# Fitting a minibinder to a DUF4351 protein

A helical surface that mixes leucines with charged and polar side chains poses a chemical problem: a binder must cover the greasy patches without stranding polar groups away from water. Here that surface belongs to a DUF4351 domain-containing protein from Microcystis.

Target: MLGLGVSSQYSPIRKIVEEEQERAIDELTRLSPNAPLKSASLNLLYNLSRNLEALSKKTQEDREFIMRLAPLYQQDREQAIQEGVQQEALKLVIRLLQRRFGEIPQNLEETIRNLPVERLEDLGLALLDFNTLTDLDNWLHP

Starting 70-residue minibinder: NDDEREREKREALRELRELLREIRELRRKALEYYENSGSEEARREAARVFRAASYLYRGTVLGMVEVLLQ

Structure prediction before any mutation:
């Protein structure tokens, strides 16, 4: 079972992926029945789940091969992917803040630009409840 | 053989990249609804879609890493 069950037993990445999917499900199930984009979102979630499941049905030999390659790829690929995710999160946070509050003071924008991905995504979730730029400042400097 | 393994890896990466494009599009549409909504309820619901798509994006990126590293 080592090769077939390795991702669930030896890789914390799969647990994090499942947690992100559960968070998405939680948001989508709280939508009203006719919410805009609800059907598209649920179809995307379903298609994503099916594609990940299909990809995970690789043969035992293929999984063992990928596991032997893991040290060679892990740091470079993970870092490149995290950098792309950070850029995307930053663009979306800045766009939402500008839409809601107009120009963002340069000092706050620079602070936001230097946040790690995890905090940028948390900010993206929180900012939709902000009422003033003071709320943003307080969130950034608790 | 090695050629088949390489092809399967490329196909897996291509499928995950297509999913990332679809998630980006969902986020973009959610933001458009948020910006154009006339009510707080509609904005709140657009925000839920936006957050869900953001979770899916992050999970898919990490899933790509898991597939490539397993």
């Amino acid at each position: 079972m080592l090769g077939l069950g390795v991702s669930s037993q030896y890789s914390p990445i799969r647990k994090i992926v499942e947690e992100e999917q559960e968070r998405a499900i939680d948001e989508l199930t709280r939508l009203s029945p006719n919410a805009p984009l609800k059907s598209a979102s649920l179809n995307l979630l379903y298609n994503l789940s099916r594609n990940l499941e299909a990809l995970s049905k690789k043969t035992q030999e293929d999984r063992e091969f990928i596991m032997r390659l893991a040290p060679l790829y892990q740091q470079d690929r993970e870092q490149a992917i995290q950098e792309g995710v950070q850029q995307e999160a930053l663009k979306l946070v800045i766009r939402l803040l500008q839409r809601r509050f107009g120009e963002i003071p340069q000092n706050l924008e620079e602070t936001i630009r230097n946040l790690p991905v995890e905090r940028l995504e948390d900010l993206g979730l929180a900012l939709l409840d902000f009422n003033t730029l003071t709320d943003l400042d307080n969130w950034l400097h608790p | 053989n090695d050629d088949e393994r390489e092809r399967e890896k490329r196909e897996a990466l291509r499928e995950l990249r297509e999913l990332l494009r679809e998630i980006r599009e969902l986020r973009r549409k959610a933001l458009e609804y948020y910006e154009n909504s006339g009510s707080e309820e509609a904005r709140r619901e657009a925000a839920r879609v936006f957050r869900a798509a953001s979770y899916l994006y992050r999970g898919t990126v990490l899933g790509m890493v898991e597939v490539l590293l397993q």

Nothing here is measured; all structures and effects on binding are a model's predictions. Each variant is built on the best design so far, the incumbent, and only winning edits carry forward. Residues are the binder's unless marked as the target's.

## The second helix and its polar partners

Q: Is the variant with histidine in place of Glu66 predicted to bind worse than the starting design?

A: No, they are comparable. Glutamate rests against target Ile13 and Arg14, while histidine only grazes them, suggesting that this packing contributes little.

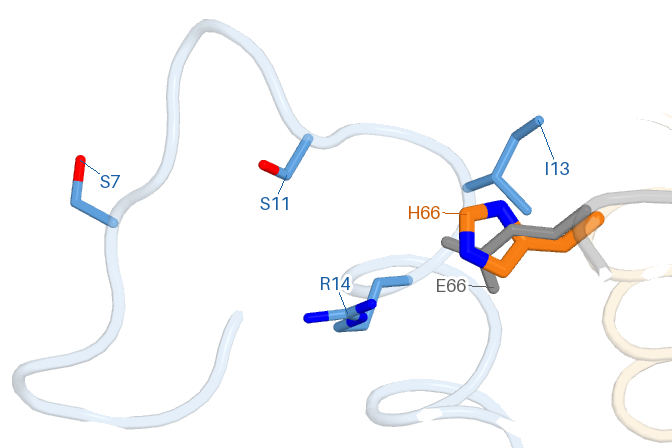
Histidine (orange) in place of Glu66 (gray), with target residues including Ile13 and Arg14 in blue. Only one of the repeated predictions is pictured each time, with dashes for its possible hydrogen bonds; the description keeps to bonds found in a majority of the models.

Q: How do tryptophans in place of Tyr34 and Arg58 look for binding?

A: Unremarkable, with predicted binding about unchanged. Position 34 has no steady partner either way. Trp58 trades a salt bridge with target Glu20 for packing against target Glu121; relief from repulsion by target Arg23 may offset the loss.

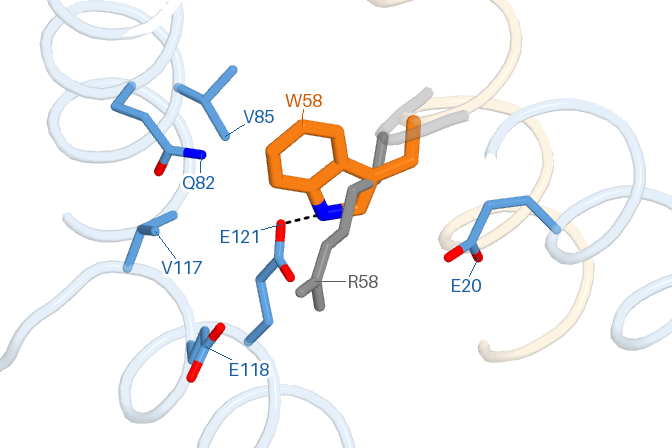
Tryptophan in place of Arg58, with target Glu20 and Glu121.

Q: How does the variant with tryptophan in place of Ile23 and tyrosine in place of Arg51 fare?

A: Worse, the model predicts. Ile23 lies against target Leu44, and Arg51 forms a salt bridge with target Glu27. Added bulk or lost charge could be responsible, but the variant cannot be placed reliably.

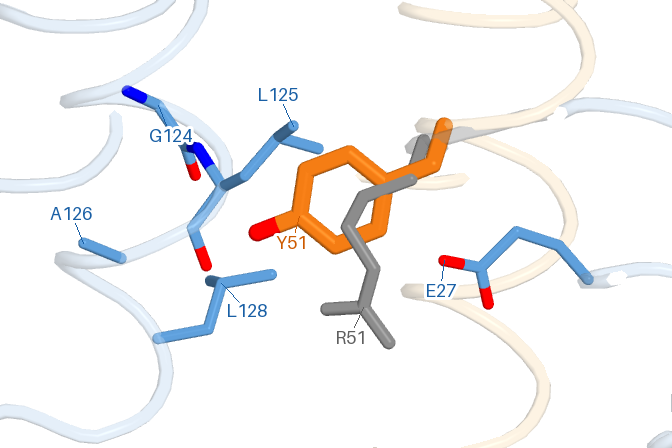
Tyrosine in place of Arg51, laid onto the earlier pose, with target Glu27 and Leu125.

## Around target Asn51 and the Ser32 loop

Q: Does arginine in place of Glu15 give tighter predicted binding?

A: Yes, and this variant becomes the incumbent. Glutamate hardly reaches target Asn51, whereas arginine, a long hydrogen-bond donor, bonds to it. Distant gains may also help: Arg5 pairs with target Asp62, Tyr34 bonds to the backbone of target Leu128, and Phe50 meets target Leu125.

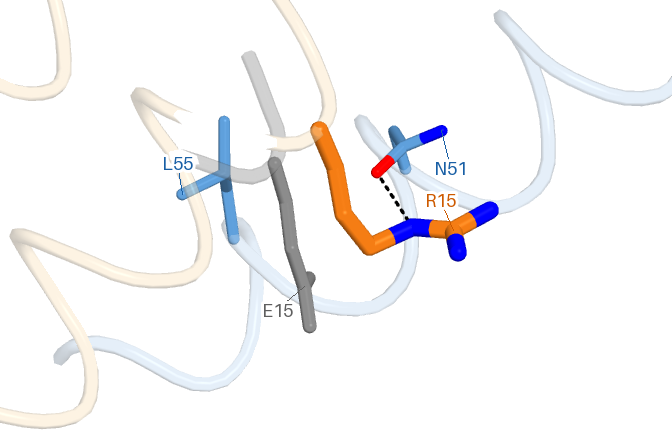
Arginine in place of Glu15, with target Asn51 and Leu55.

Q: Is the variant with serine in place of Lys9 and methionine in place of Glu45 expected to bind worse?

A: Yes, worse. Position 9 hardly engages either way. Methionine spreads along the target loop but loses glutamate's hydrogen bonds to the side chain and backbone of target Ser32, the likely cost.

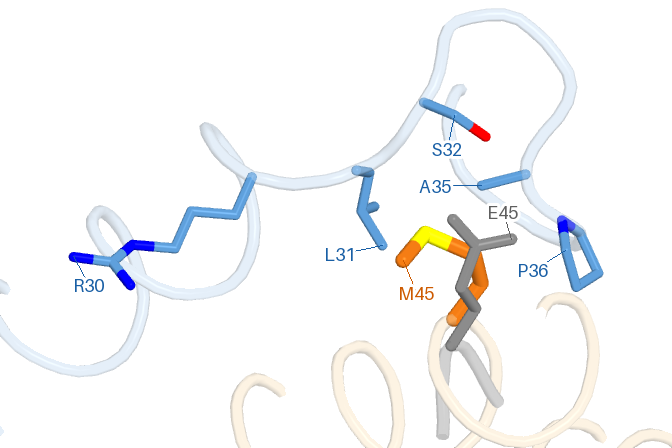
Methionine in place of Glu45, with target Leu31, Ser32 and Ala35.

## Along the helical faces

Q: How do aspartate in place of Glu35 and proline in place of Ala52 look?

A: Very poor; predicted binding deteriorates sharply, and no reliable pose emerges. Ala52 nestles against target Ala24 and Leu28, where proline probably disrupts the binder's helix. Shortening Glu35 may also break its salt bridge with target Arg99.

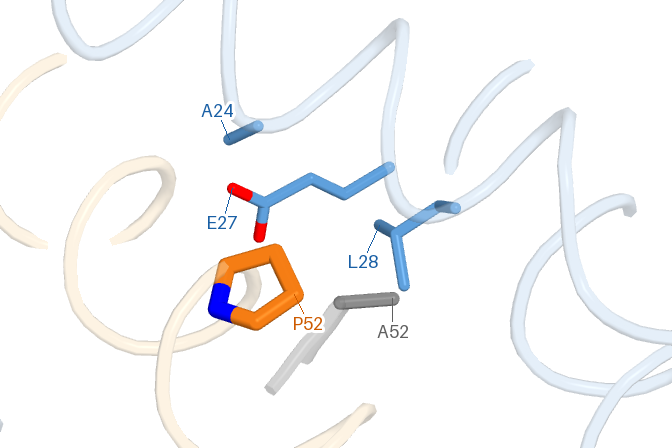
Proline in place of Ala52, with target Ala24, Glu27 and Leu28.

Q: How does the variant with methionine in place of Gly63 and aspartate in place of Glu66 fare?

A: About equally in the model. Methionine packs against target Val17, Leu48, Asn51, Leu52 and Leu55, where glycine offers little. Aspartate loses the salt bridge to target Arg14, and Tyr34 and Phe50 lose packing, so the effects may cancel.

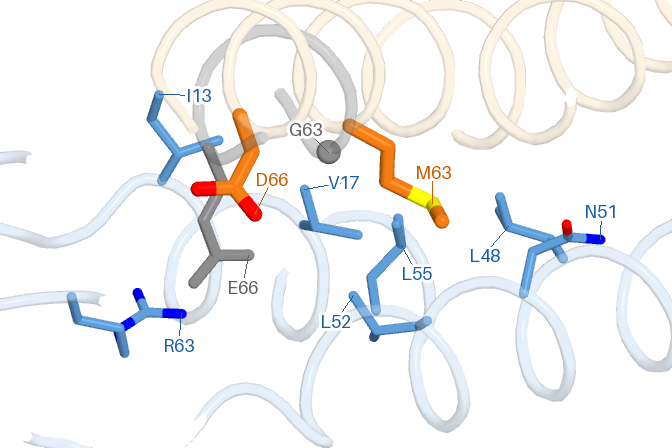
Methionine in place of Gly63 and aspartate in place of Glu66, with target Ile13, Val17 and Leu52.

Q: Do valine in place of Glu35 and aspartate in place of Arg48 tighten predicted binding?

A: No, it is far weaker, with no dependable pose. Valine cannot keep the salt bridge to target Arg99, and aspartate would put an acid beside target Glu27, the partner of Arg48. Either could be responsible.

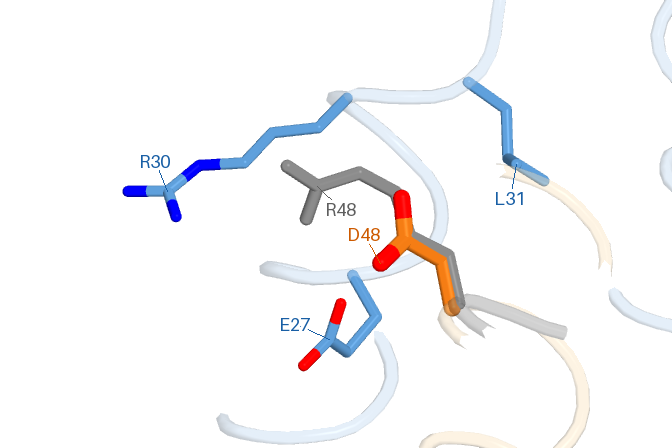
Aspartate in place of Arg48, laid onto the earlier pose, with target Glu27 and Arg30.

## The target's leucine stripe and neighbouring loop

Q: Is the variant with phenylalanine in place of Leu16 and aspartate in place of Glu45 predicted to bind worse?

A: No, better, and both edits carry forward. Where leucine only skims, the larger ring settles against target Asn51, Leu52 and Leu55. Aspartate keeps the hydrogen bonds to target Ser32 and adds contact with target Ala35. The pose shifts too, so neither edit earns sole credit.

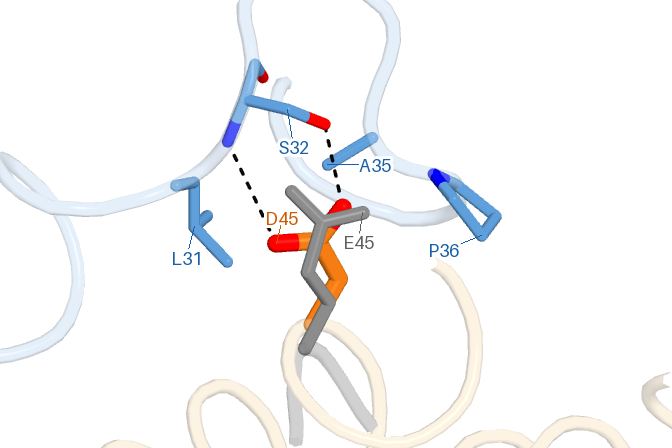
Aspartate in place of Glu45, with target Leu31, Ser32 and Ala35.

Q: How do methionine in place of Phe16 and glutamate in place of Gln70 look?

A: Very poor; computed binding falls steeply. Methionine keeps target Leu52 and Leu55 but loses target Asn51. Glu70, unlike the loosely engaged glutamine, pairs with target Arg63. In the shifted pose, Leu19 and Glu22 leave target Leu44; such losses may outweigh the new salt bridge.

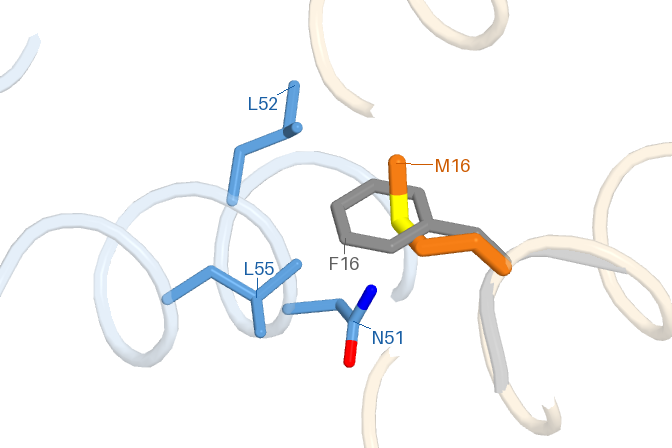
Methionine in place of Phe16, with target Asn51, Leu52 and Leu55 and the old binder laid onto the new pose.

Q: How does the variant with glutamates in place of Arg15 and Asp45 fare?

A: Far worse, by prediction. Position 15 loses its hydrogen bond to target Asn51, which fits arginine's earlier benefit. Glu45 still bonds to target Ser32, but the pose moves and Glu41 loses its packing there.

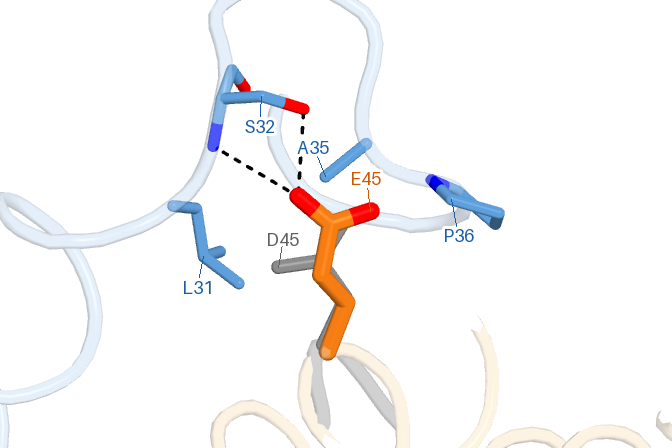
Glutamate in place of Asp45, with target Leu31 and Ser32 and the old binder laid onto the new pose.

Q: Do asparagine in place of Leu19 and alanine in place of Gly59 give tighter modelled binding?

A: Yes, making this the incumbent. Asparagine gives up target Leu44 and Asn47, keeps target Leu48, and hydrogen-bonds to target Asn51, amide to amide. Alanine, like glycine, makes only glancing contact but may steady the helix. As the pose shifts, Phe16 and Leu56 also reach target Leu48.

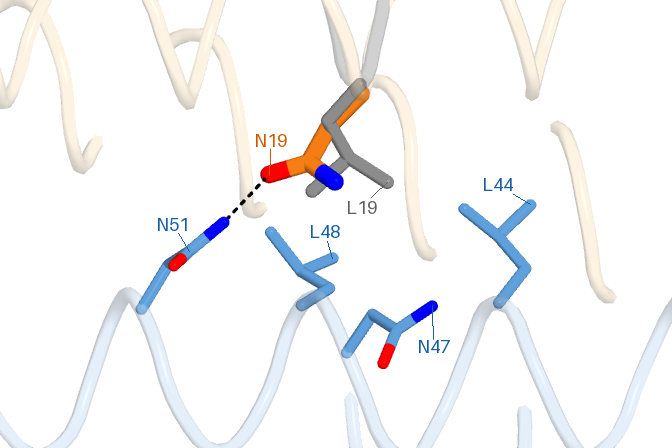
Asparagine in place of Leu19, with target Leu48 and Asn51 and the old binder laid onto the new pose.

## The target's acidic patch and the binder's tail

Q: Is the variant with arginine in place of Glu8 and threonine in place of Arg58 predicted to bind worse than the incumbent?

A: No, they are comparable. Position 8 stays unengaged. Threonine keeps touching target Glu20 but loses salt bridges to target Glu121 and Asp122, perhaps balanced by less repulsion from target Arg23.

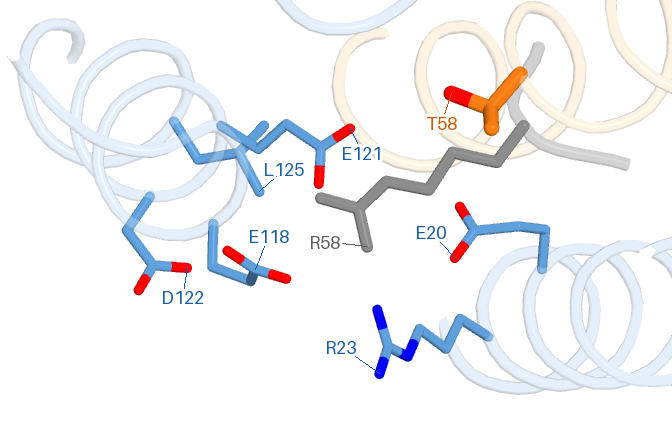
Threonine in place of Arg58, with target Glu20, Glu121 and Asp122.

Q: How do glutamine in place of Glu35 and glutamate in place of Tyr55 look?

A: Poor; expected binding deteriorates. Position 35 is now marginal either way. Tyrosine covers target Glu20, Arg23, Ala24, Glu27 and Leu125. Glutamate pairs with target Arg23 but covers less and brings like charge near target Glu20, probably a bad trade.

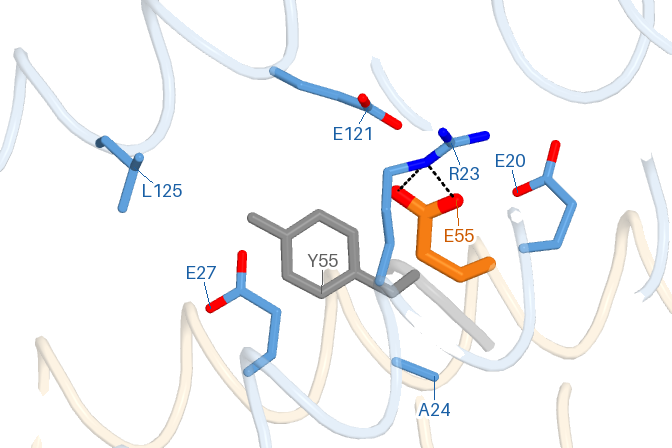
Glutamate in place of Tyr55, with target Glu20, Arg23 and Glu27.

Q: How does the variant with histidine in place of Arg15 and leucine in place of Arg51 fare?

A: It is predicted to fare worse. Histidine touches target Asn51 without arginine's hydrogen bond, and leucine touches target Glu27 without the salt bridge. Packing alone seems insufficient at one or both sites.

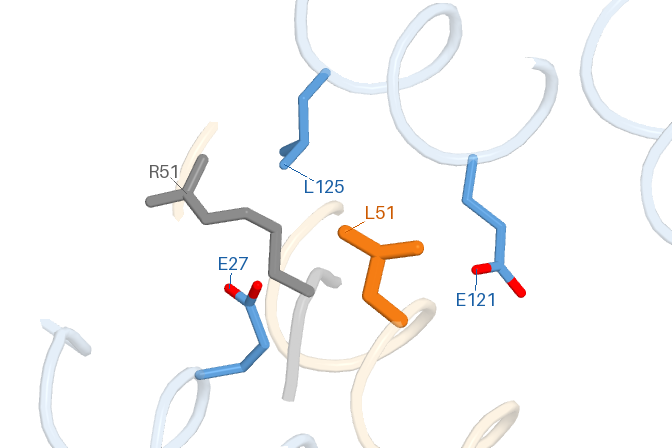
Leucine in place of Arg51, with target Glu27, Glu121 and Leu125.

Q: Do valine in place of Leu68 and methionine in place of Gln70 tighten predicted binding?

A: No, it is about as tight, and the incumbent stays. The shorter valine loses target Arg77 and Ile81, while methionine leans on target Leu55, which glutamine only brushes. These changes may balance.

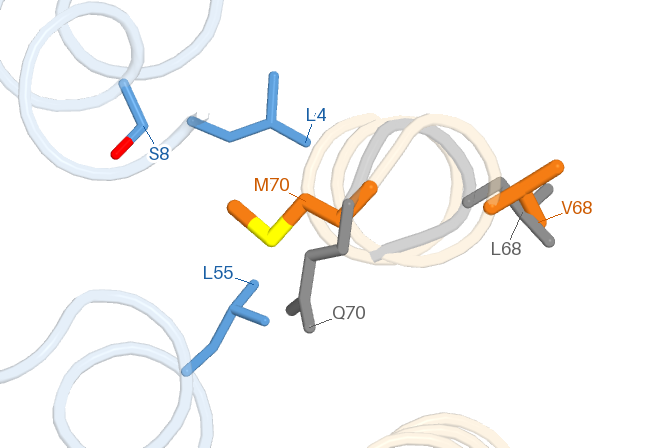
Methionine in place of Gln70 and valine in place of Leu68, with target Leu4, Ser8 and Leu55 and the old binder laid onto the new pose.

## The whole interface

The best design, predicted to bind far better than the start, carries the new residues Arg15, Phe16, Asn19, Asp45 and Ala59.

Final sequence: NDDEREREKREALRRFRENLREIRELRRKALEYYENSGSEEARRDAARVFRAASYLYRATVLGMVEVLLQ

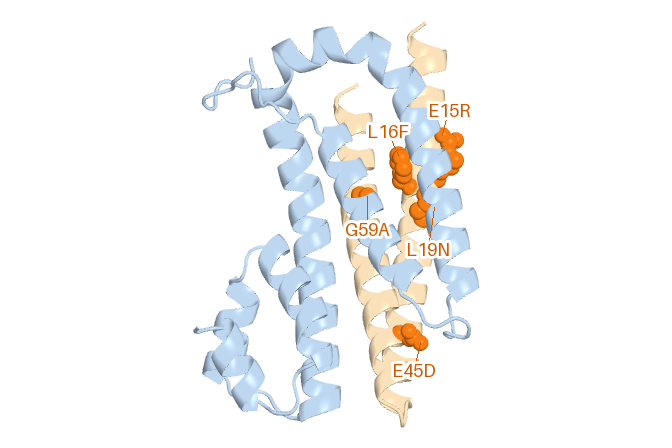
The final complex, with the target pale blue, the binder pale orange and the changed side chains as orange spheres.

The predictions favor hydrogen-bonding partners for target Asn51, with hydrophobic cover for the leucines around it: arginine at binder position 15, asparagine at 19 and an aromatic ring at 16. Of these, only arginine's benefit is isolated. They also favor a short hydrogen-bond acceptor at 45 for target Ser32, positive charges at 48 and 51 for target Glu27, helix-friendly alanines at 52 and 59, and a broad ring at 55, all inferred from paired edits. Positions 58 and 66 appear tolerant.

The same predictions argue against proline within the second helix, acids facing target Glu20 or Glu27, and trading the polar bonds at binder positions 15, 45 and 51 for packing alone.